A methionine in one of the target's helices is the landmark of this site, with the binder's helix and one of its strands both resting on it. The target is a bacterial MaoC-like acyl dehydratase, and the binder is an 81-residue minibinder. All structures and binding effects here are model predictions, and experiments might disagree.

Target: MSKIEYDKMEVGQELPPLKTEVITHANLVRYAGASGDFNPIHNDPDFARKTGLDGTIAHGMYVMAQLGRLCTSWADQKQIKEFGVTFKNMTKPGQKLTCTGKVKRKKEENGEKLITVAVEATDDSGEVKCSGEMVVVA

Starting binder: MRFKVTVYADISIYDDNPGEPLKILESSRIKRVFIVDVDDDPDDPFYLIMFKVASYESLLLKSNQDVEIKSVHIKREKEEN

Here is the predicted structure of the unmutated complex.
Amino acid sequence: MSKIEYDKMEVGQELPPLKTEVITHANLVRYAGASGDFNPIHNDPDFARKTGLDGTIAHGMYVMAQLGRLCTSWADQKQIKEFGVTFKNMTKPGQKLTCTGKVKRKKEENGEKLITVAVEATDDSGEVKCSGEMVVVA
Amino acid sequence: MRFKVTVYADISIYDDNPGEPLKILESSRIKRVFIVDVDDDPDDPFYLIMFKVASYESLLLKSNQDVEIKSVHIKREKEEN
Repeated sequence: MSKIEYDKMEVGQELPPLKTEVITHANLVRYAGASGDFNPIHNDPDFARKTGLDGTIAHGMYVMAQLGRLCTSWADQKQIKEFGVTFKNMTKPGQKLTCTGKVKRKKEENGEKLITVAVEATDDSGEVKCSGEMVVVA
Repeated sequence: MRFKVTVYADISIYDDNPGEPLKILESSRIKRVFIVDVDDDPDDPFYLIMFKVASYESLLLKSNQDVEIKSVHIKREKEEN
């Protein structure tokens, strides 16, 4: 059964937000080991500083995955047709993300009832880390 | 479940000399498209998709290269019998 009732959704309606725990270096070490992404920008502070940063940064895909948790918290995963983001700012260990969404568009197309939700992840300072959209079939 | 994942990224080729800042020799924007299958119906499929795409091997980088992911787009493929 669908979590989403198309007729009850309004453009501009906000999703319940999802706030992550603090993103830790240990989180990123586990992610690197599991994913195989050992880019030194994520685990070698000396390398990160050589690129002009003041320390390591979180994997962008790890950050996007947190926004993906918002998406599946709201919609059944089988209903999510599309999910995409553009990365805006780097995320550092020690930060928390607030993931939010707002219904942007409703459209019926080819017999499907589509809802587009604008989504973004921000830190406690209000800096947007990534933003984009998901498309749900209601 | 099958997904098509499109990634746009900047690739930088660098020269890394000890005690010196990185020297960027060239950079370019690349596009990579992945087909990702997630066999079971997991609670967090996007984490698994991101996991599979984030691999250094998936982006095919040499040791003197760095990648900065700019955008990622995931589209569920329709299943047909």

That methionine is target Met61. Beside it, the binder's third strand pairs with the target strand running from Lys81 to Phe87, while binder loops reach target Lys50 and Gln77. Each mutant is compared with the parent, the best design so far. Residues belong to the binder unless marked as the target's.

## Mutant 1: the helix face

Phe46Tyr + Met50Ser is predicted to improve affinity for the target. Tyr46 keeps phenylalanine's place against target Gly68, Thr72, Ile80 and Phe83. The smaller Ser50 gives up target Met64 and Ala65, but still touches target Met61 and adds a hydrogen bond to target Tyr31 alongside the existing backbone one. Loop residue Asp44 also gains a salt bridge to target Arg69. The new polar contacts may outweigh the lost packing, though neither change is tested alone. This mutant becomes the parent.

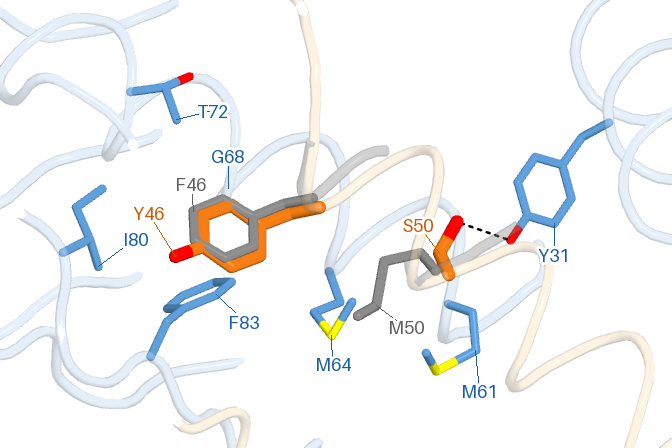
Phe46Tyr + Met50Ser near target Tyr31, Met61 and Phe83, with old side chains in gray, new ones in orange and target residues in blue. Each close-up shows one of several predicted models, with close polar atoms joined by dashes; the text goes by what most predictions agree on, which may be fewer bonds.

## Mutant 2: mid-helix and strand end

Phe51Leu + Ala54His + Arg76Val is modelled as affinity-lowering. Leu51 retains the contacts with target Tyr31, Ala34 and Ser35, and His54 adds packing and a hydrogen bond to target Asp37. At the end of the strand, however, Val76 keeps only its backbone pairing, losing arginine's packing on target Lys78 and Lys81 and its hydrogen bond to the backbone of target Ile80. That loss is a plausible cause, and the parent stays.

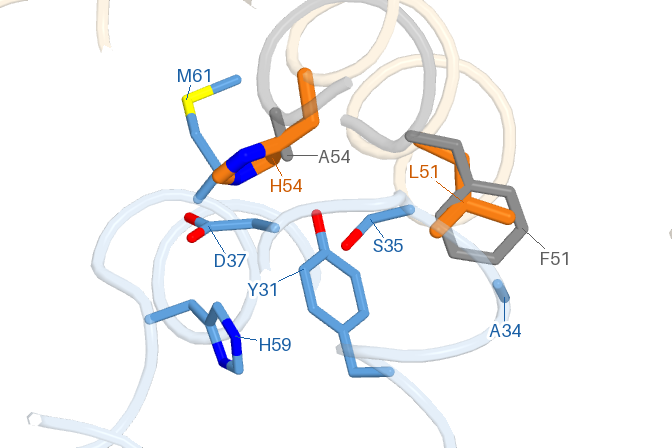
Ala54His and Phe51Leu beside target Tyr31, Ser35, Asp37 and His59.

## Mutant 3: neighbours on the strand

With Ile74Leu + Lys75Met, the binder is expected to bind no differently. Leu74 still packs on target Met64 and Phe83, and Met75 lies against target Glu82 as lysine does. The positive charge at 75 therefore seems dispensable. Neither change is kept.

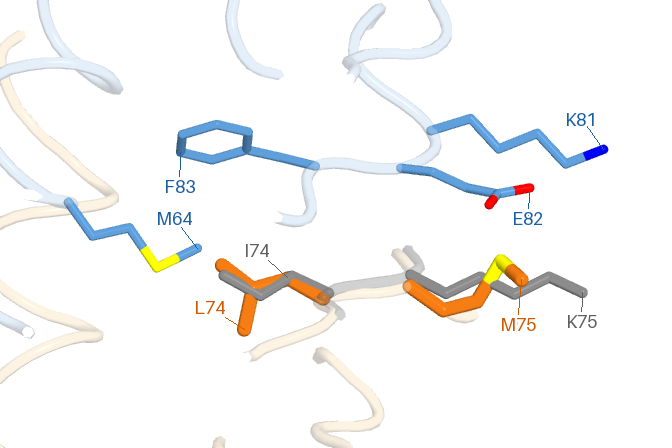
Ile74Leu + Lys75Met with target Met64, Glu82 and Phe83.

## Mutant 4: positions 17 and 53

Asn17Asp + Val53Gln is probably looser than the parent, by prediction. Loop residue Asp17 gains a backbone hydrogen bond to target Lys50. In the helix, Val53 packs on target Met61, whereas Gln53 turns to target Ala34 and Ser35. The binder shifts, and Asp44 loses target Arg69. A longer, polar side chain may be a poor partner for the methionine. The parent is unchanged.

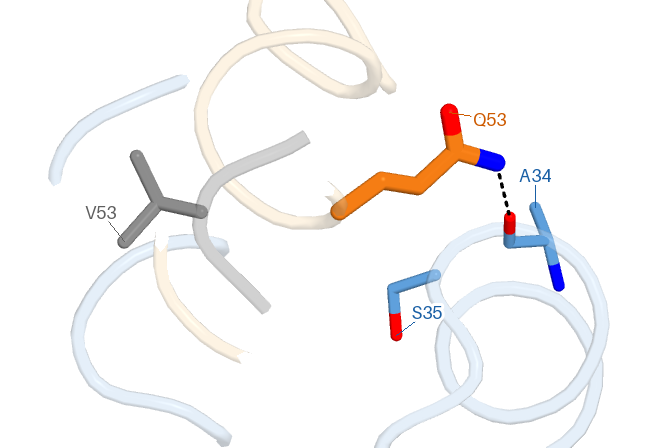
Val53Gln near target Ala34 and Ser35, with the old binder superposed on the new pose.

## Mutant 5: helix, loop and strand

Tyr47Ala + Leu61Ile + Ile74Leu weakens predicted affinity. Alanine cannot fill the helix position where Tyr47 meets target Tyr31, Tyr62 and Ala65. Ile61 loses a marginal loop contact with target Asn39, and Leu74 keeps its backbone pairing but not its packing. Since Ile74Leu is tolerated in mutant 3, the other changes or the combination are more likely responsible. The mutant is dropped.

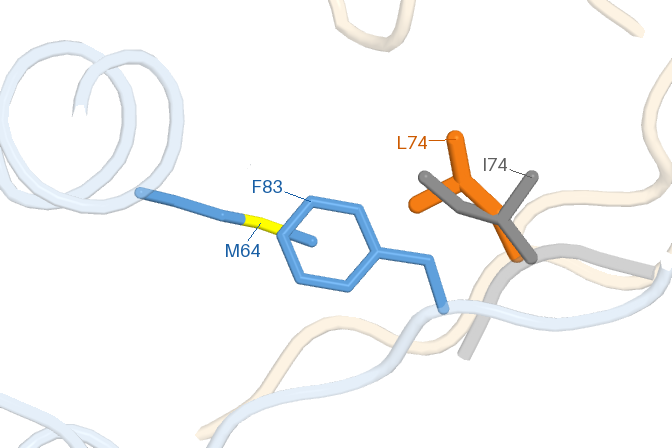
Ile74Leu beside target Met64 and Phe83.

## Mutant 6: positions 54, 72 and 76

Ala54Val + Val72Phe + Arg76Gln is computed to be strongly affinity-lowering. Val54 makes no steady contact where alanine grazes the target. Phe72 retains valine's partners, target Met61 and Met64, but its ring may be too bulky for that space. Gln76 holds target Lys81 while losing target Lys78 and Ile80. Asp41 and Asp44 also release target Gln77 and Arg69, so the disturbance is widespread and hard to assign. The parent remains.

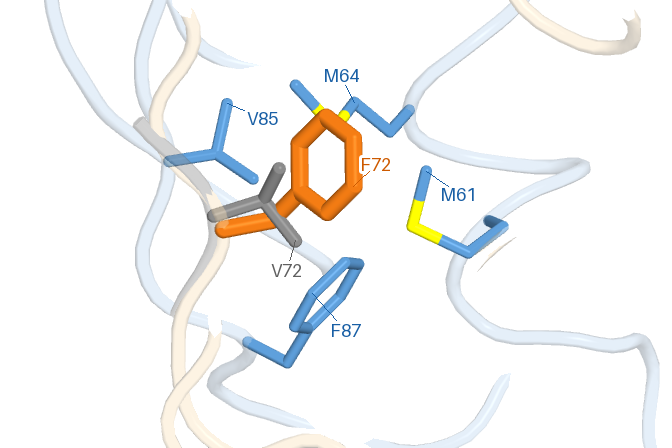
Val72Phe among target Met61, Met64, Val85 and Phe87.

## Mutant 7: two loops and the strand

Glu20Lys + Asp40Glu + Ile69Met should, by the model, make the binder bind no differently. Position 20 only brushes target Lys50 with either charge, and position 40 has no steady partner. Met69 takes over isoleucine's packing on target Met61 and Phe87, a like-for-like hydrophobic exchange. Nothing is carried forward.

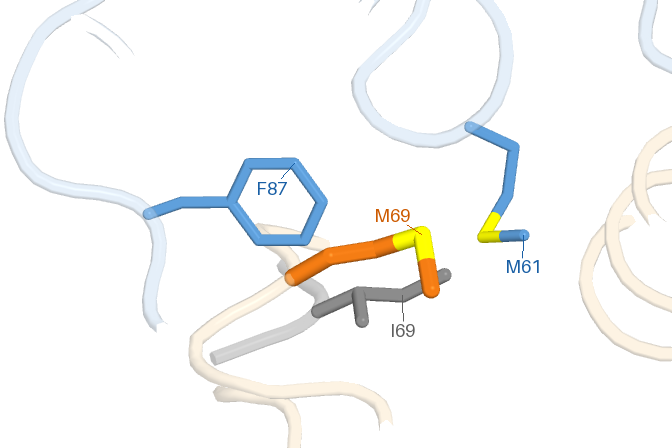
Ile69Met against target Met61 and Phe87.

## Mutant 8: positions 51, 72 and 76

Phe51Ile + Val72Ile + Arg76Tyr is predicted to be looser than the parent. Ile51 keeps target Ala34 but loses target Tyr31 and Ser35. Ile72 adds target Phe87, while Tyr76 packs along target Ile80, Lys81 and Glu82 without arginine's extra hydrogen bond. The pose shifts, breaking the salt bridge from Asp16 to target Lys50. Extra local packing need not help when the whole binder moves, and the parent stays.

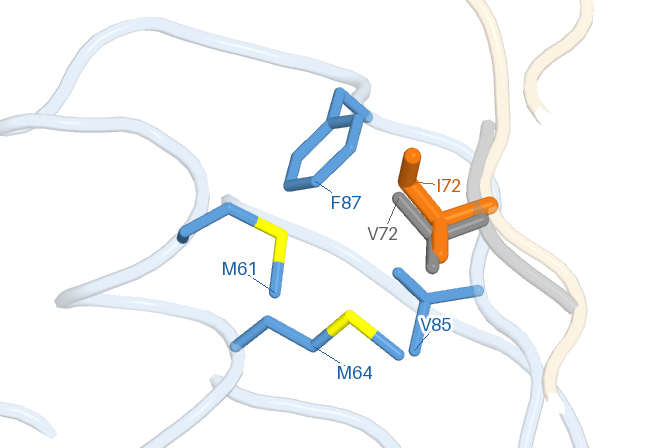
Val72Ile with target Met61, Met64, Val85 and Phe87.

## Mutant 9: positions 44, 46 and 72

Asp44Trp + Tyr46Thr + Val72Asn greatly weakens predicted affinity. The model cannot place this binder reliably, so there are no new contacts to interpret. The changes remove the charge facing target Arg69 and the ring on target Phe83, and put a polar amide where valine meets target Met61 and Met64. Any of these could contribute, and none is kept.

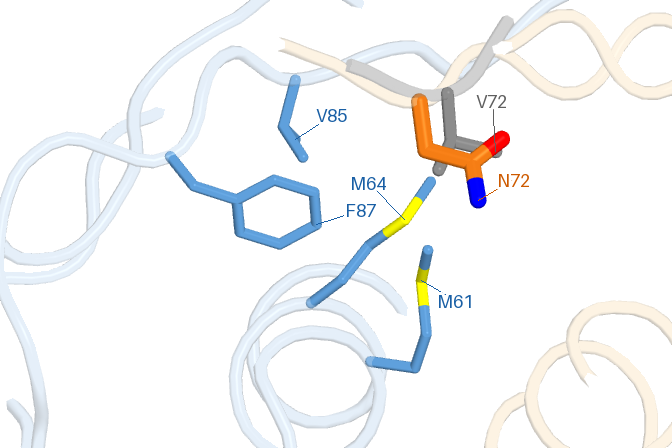
Val72Asn with target Met61, Met64, Val85 and Phe87.

## Mutant 10: positions 47, 54 and 70

Tyr47Phe + Ala54Val + Lys70Glu comes out of the model as affinity-lowering. Phe47 keeps tyrosine's partners and adds target Gln66 and Arg69, Val54 packs on target Met61, and Glu70 preserves the backbone pairing with target Phe87. These contacts do not explain the decline. Elsewhere, though, Asp44 loses target Arg69 and Ser50 loses its backbone hydrogen bond to target Tyr31, which may reflect a less favorable seating of the helix. The parent stands.

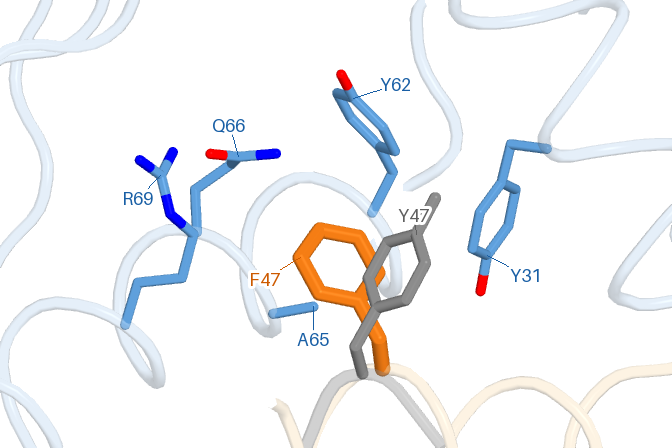
Tyr47Phe near target Tyr31, Tyr62, Gln66 and Arg69.

## Mutant 11: positions 44, 46 and 69

Asp44Ser + Tyr46Thr + Ile69Leu is expected to make the binder bind worse. Leu69 maintains the strand's packing and adds target Gly60, but neither Ser44 nor Thr46 holds a steady contact. Glycine has no side chain, so target Gly68 leaves room that a ring can cover and threonine probably cannot. Neighbouring Pro45 and Tyr47 lose contacts too. The mutant is set aside.

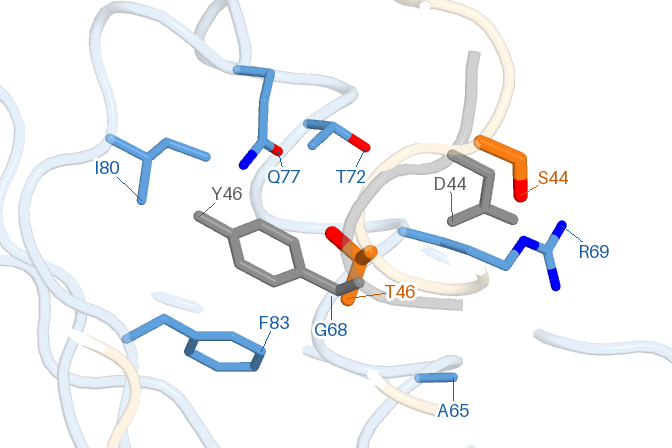
Tyr46Thr and Asp44Ser near target Gly68, Arg69, Thr72 and Phe83.

## Mutant 12: positions 44, 46 and 66

Asp44Ser + Tyr46Gln + Asp66Arg is probably looser than the parent in the model. Gln46 reaches only target Thr72, and Ser44 trades target Arg69 for a backbone hydrogen bond to target Gln77. On the strand, Arg66 moves to target Thr51, abandoning aspartate's hydrogen bond to target Asn39. The lost ring is again a suspect, although position 44 changes with it each time. The parent is retained.

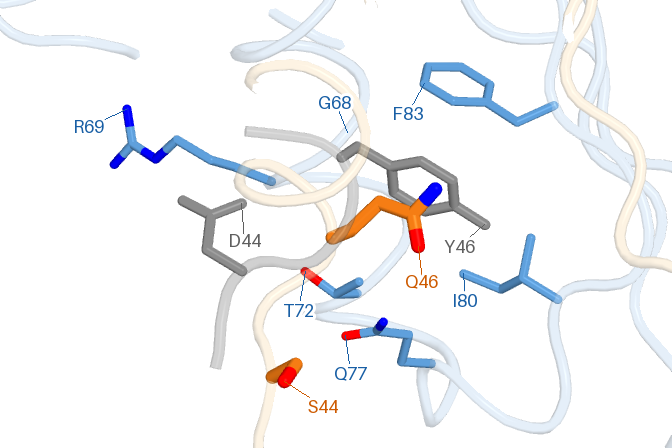
Tyr46Gln and Asp44Ser beside target Arg69, Thr72, Gln77 and Phe83.

## Mutant 13: positions 47 and 75

Tyr47Val + Lys75Arg leaves predicted affinity about as it is. Val47 only skims target Ala65, while Arg75 keeps the contact with target Glu82. Asp44 loses target Arg69, but Asp41 gains a salt bridge to target Lys78, perhaps compensating. The ring at 47 thus appears replaceable, which cautions against blaming its loss alone for mutant 5. Neither change is adopted.

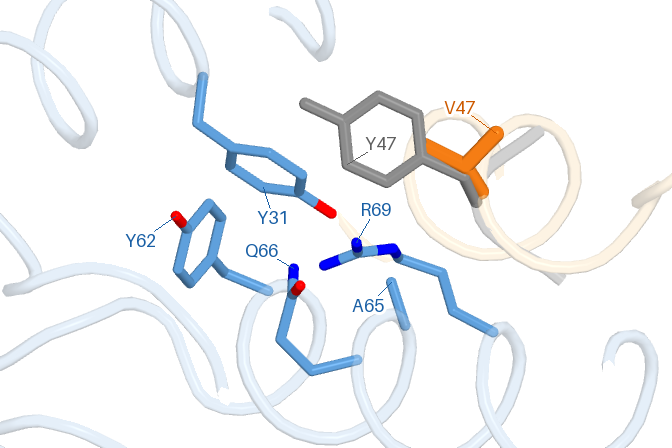
Tyr47Val near target Tyr31, Tyr62 and Ala65.

## Mutant 14: positions 22 and 53

Leu22Ala + Val53Tyr is predicted to be affinity-lowering. Shortening Leu22 removes the loop's packing on target Phe47, Lys50 and Thr51. Tyr53 loses valine's contact with target Met61 and finds no steady replacement. As with glutamine, a larger residue at 53 fails to keep the methionine, though the loop loss could matter as much. The parent stays.

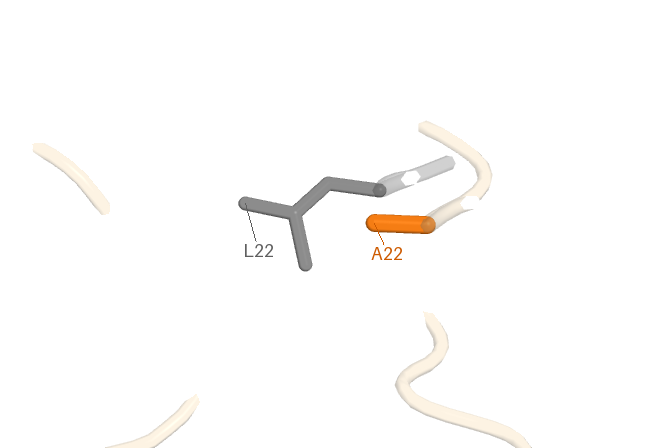
Leu22Ala, with the old binder superposed on the new pose and no target residue near enough to draw.

## Mutant 15: the interface rim

Pro21Arg + Pro45Leu + Ser55Arg is computed to make the binder bind better. Loop residue Arg21 lightly touches target Lys50 and Gly52. Leu45, at the start of the helix, keeps target Gln77 but loses target Thr72. Arg55 packs on target Ser35, which serine only grazes. These modest differences do not clearly explain the gain, and replacing two prolines may also alter backbone preferences. All three changes enter the new parent.

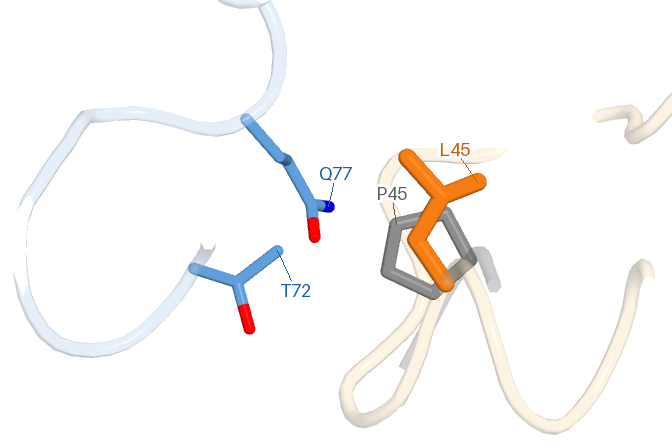
Pro45Leu beside target Thr72 and Gln77.

## Mutant 16: positions 44, 45 and 66

Asp44Met + Leu45Ala + Asp66Lys is probably indistinguishable from the new parent in predicted binding. Met44 loses the packing on target Arg69, Ala45 only brushes target Gln77, and Lys66 loses the hydrogen bond to target Asn39. Tyr47 picks up target Gln66 and Arg69, possibly offsetting this. Tolerance at 44 here makes position 46 the stronger suspect in mutants 11 and 12. The changes are not kept.

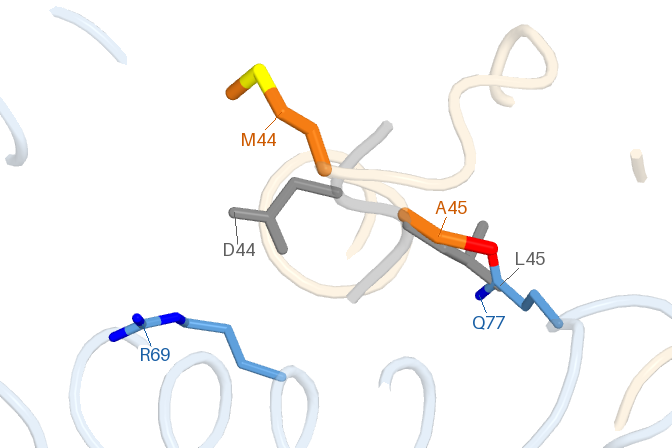
Leu45Ala and Asp44Met near target Arg69 and Gln77.

## Mutant 17: positions 41, 54 and 70

Asp41Asn + Ala54Gly + Lys70Met has no clear effect on predicted affinity. Asn41 preserves the hydrogen bond to target Gln77 while losing target Lys78, and Gly54 gives up only faint contacts. Met70 pairs with target Phe87 through its backbone, which a different side chain can leave intact. The parent is unchanged.

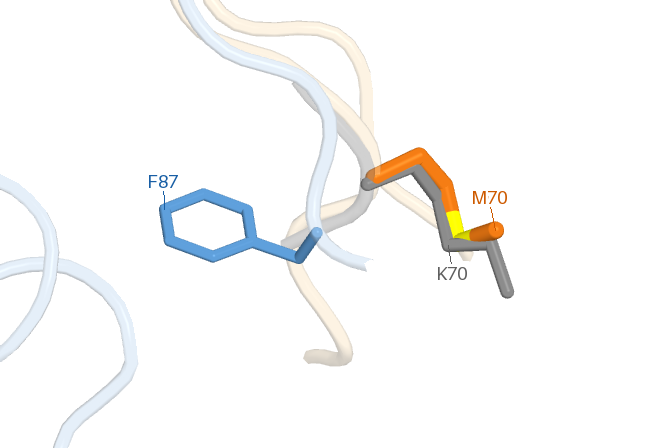
Lys70Met opposite target Phe87.

## Mutant 18: positions 42, 51 and 54

Pro42Met + Phe51Leu + Ala54Gln is modelled as affinity-preserving. Met42 keeps the backbone hydrogen bond to target Gln77, and Leu51 again retains phenylalanine's partners. Gln54 adds packing and a hydrogen bond to target Asp37, while Asp41 and Ser50 each lose a hydrogen bond. Leucine's tolerance here points to Arg76Val or Ala54His as the likelier problem in mutant 2. The parent stays.

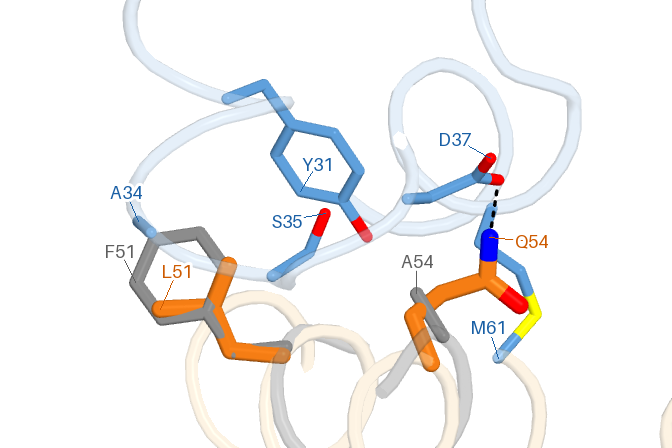
Ala54Gln and Phe51Leu with target Tyr31, Ser35, Asp37 and Met61.

## What the target asks of a binder

The best design is mutant 15, carrying Phe46Tyr + Met50Ser + Pro21Arg + Pro45Leu + Ser55Arg. It is predicted to bind better than the start, with a confidently modelled interface.

Final binder: MRFKVTVYADISIYDDNPGERLKILESSRIKRVFIVDVDDDPDDLYYLISFKVARYESLLLKSNQDVEIKSVHIKREKEEN

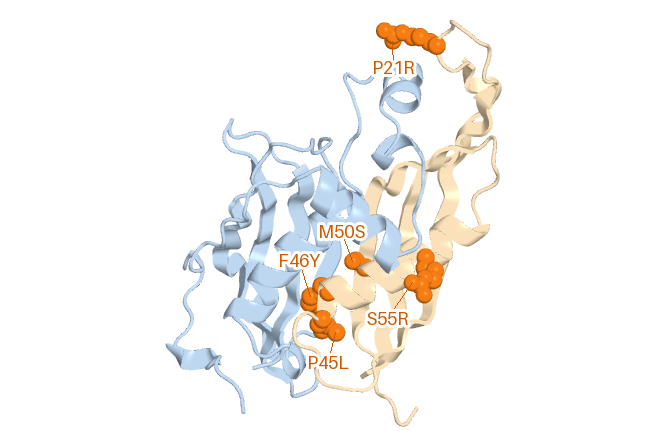
The final complex, with the target pale blue, the binder pale orange and side chains that differ from the start as orange spheres.

Because changes always come in groups, preferences at single positions are inferences. On the helix, the predictions favor an aromatic ring at 46, over target Gly68 and Phe83, and serine at 50, hydrogen-bonded to target Tyr31. Phenylalanine or leucine suits 51. Compact valines at 53 and 72 suit target Met61, and hydrophobic residues at 69 and 74 complete the packing beside the paired strands. Arginine is favored at 76, where it reaches the target backbone, and Leu22 is worth keeping against target Phe47.

The predictions are more permissive at 44, 66, 70 and 75, and mixed at 47 and 54, where extra contacts bring no evident gain. They argue against trading the ring at 46 for threonine or glutamine, putting larger or polar residues at 53 or 72, and replacing Arg76.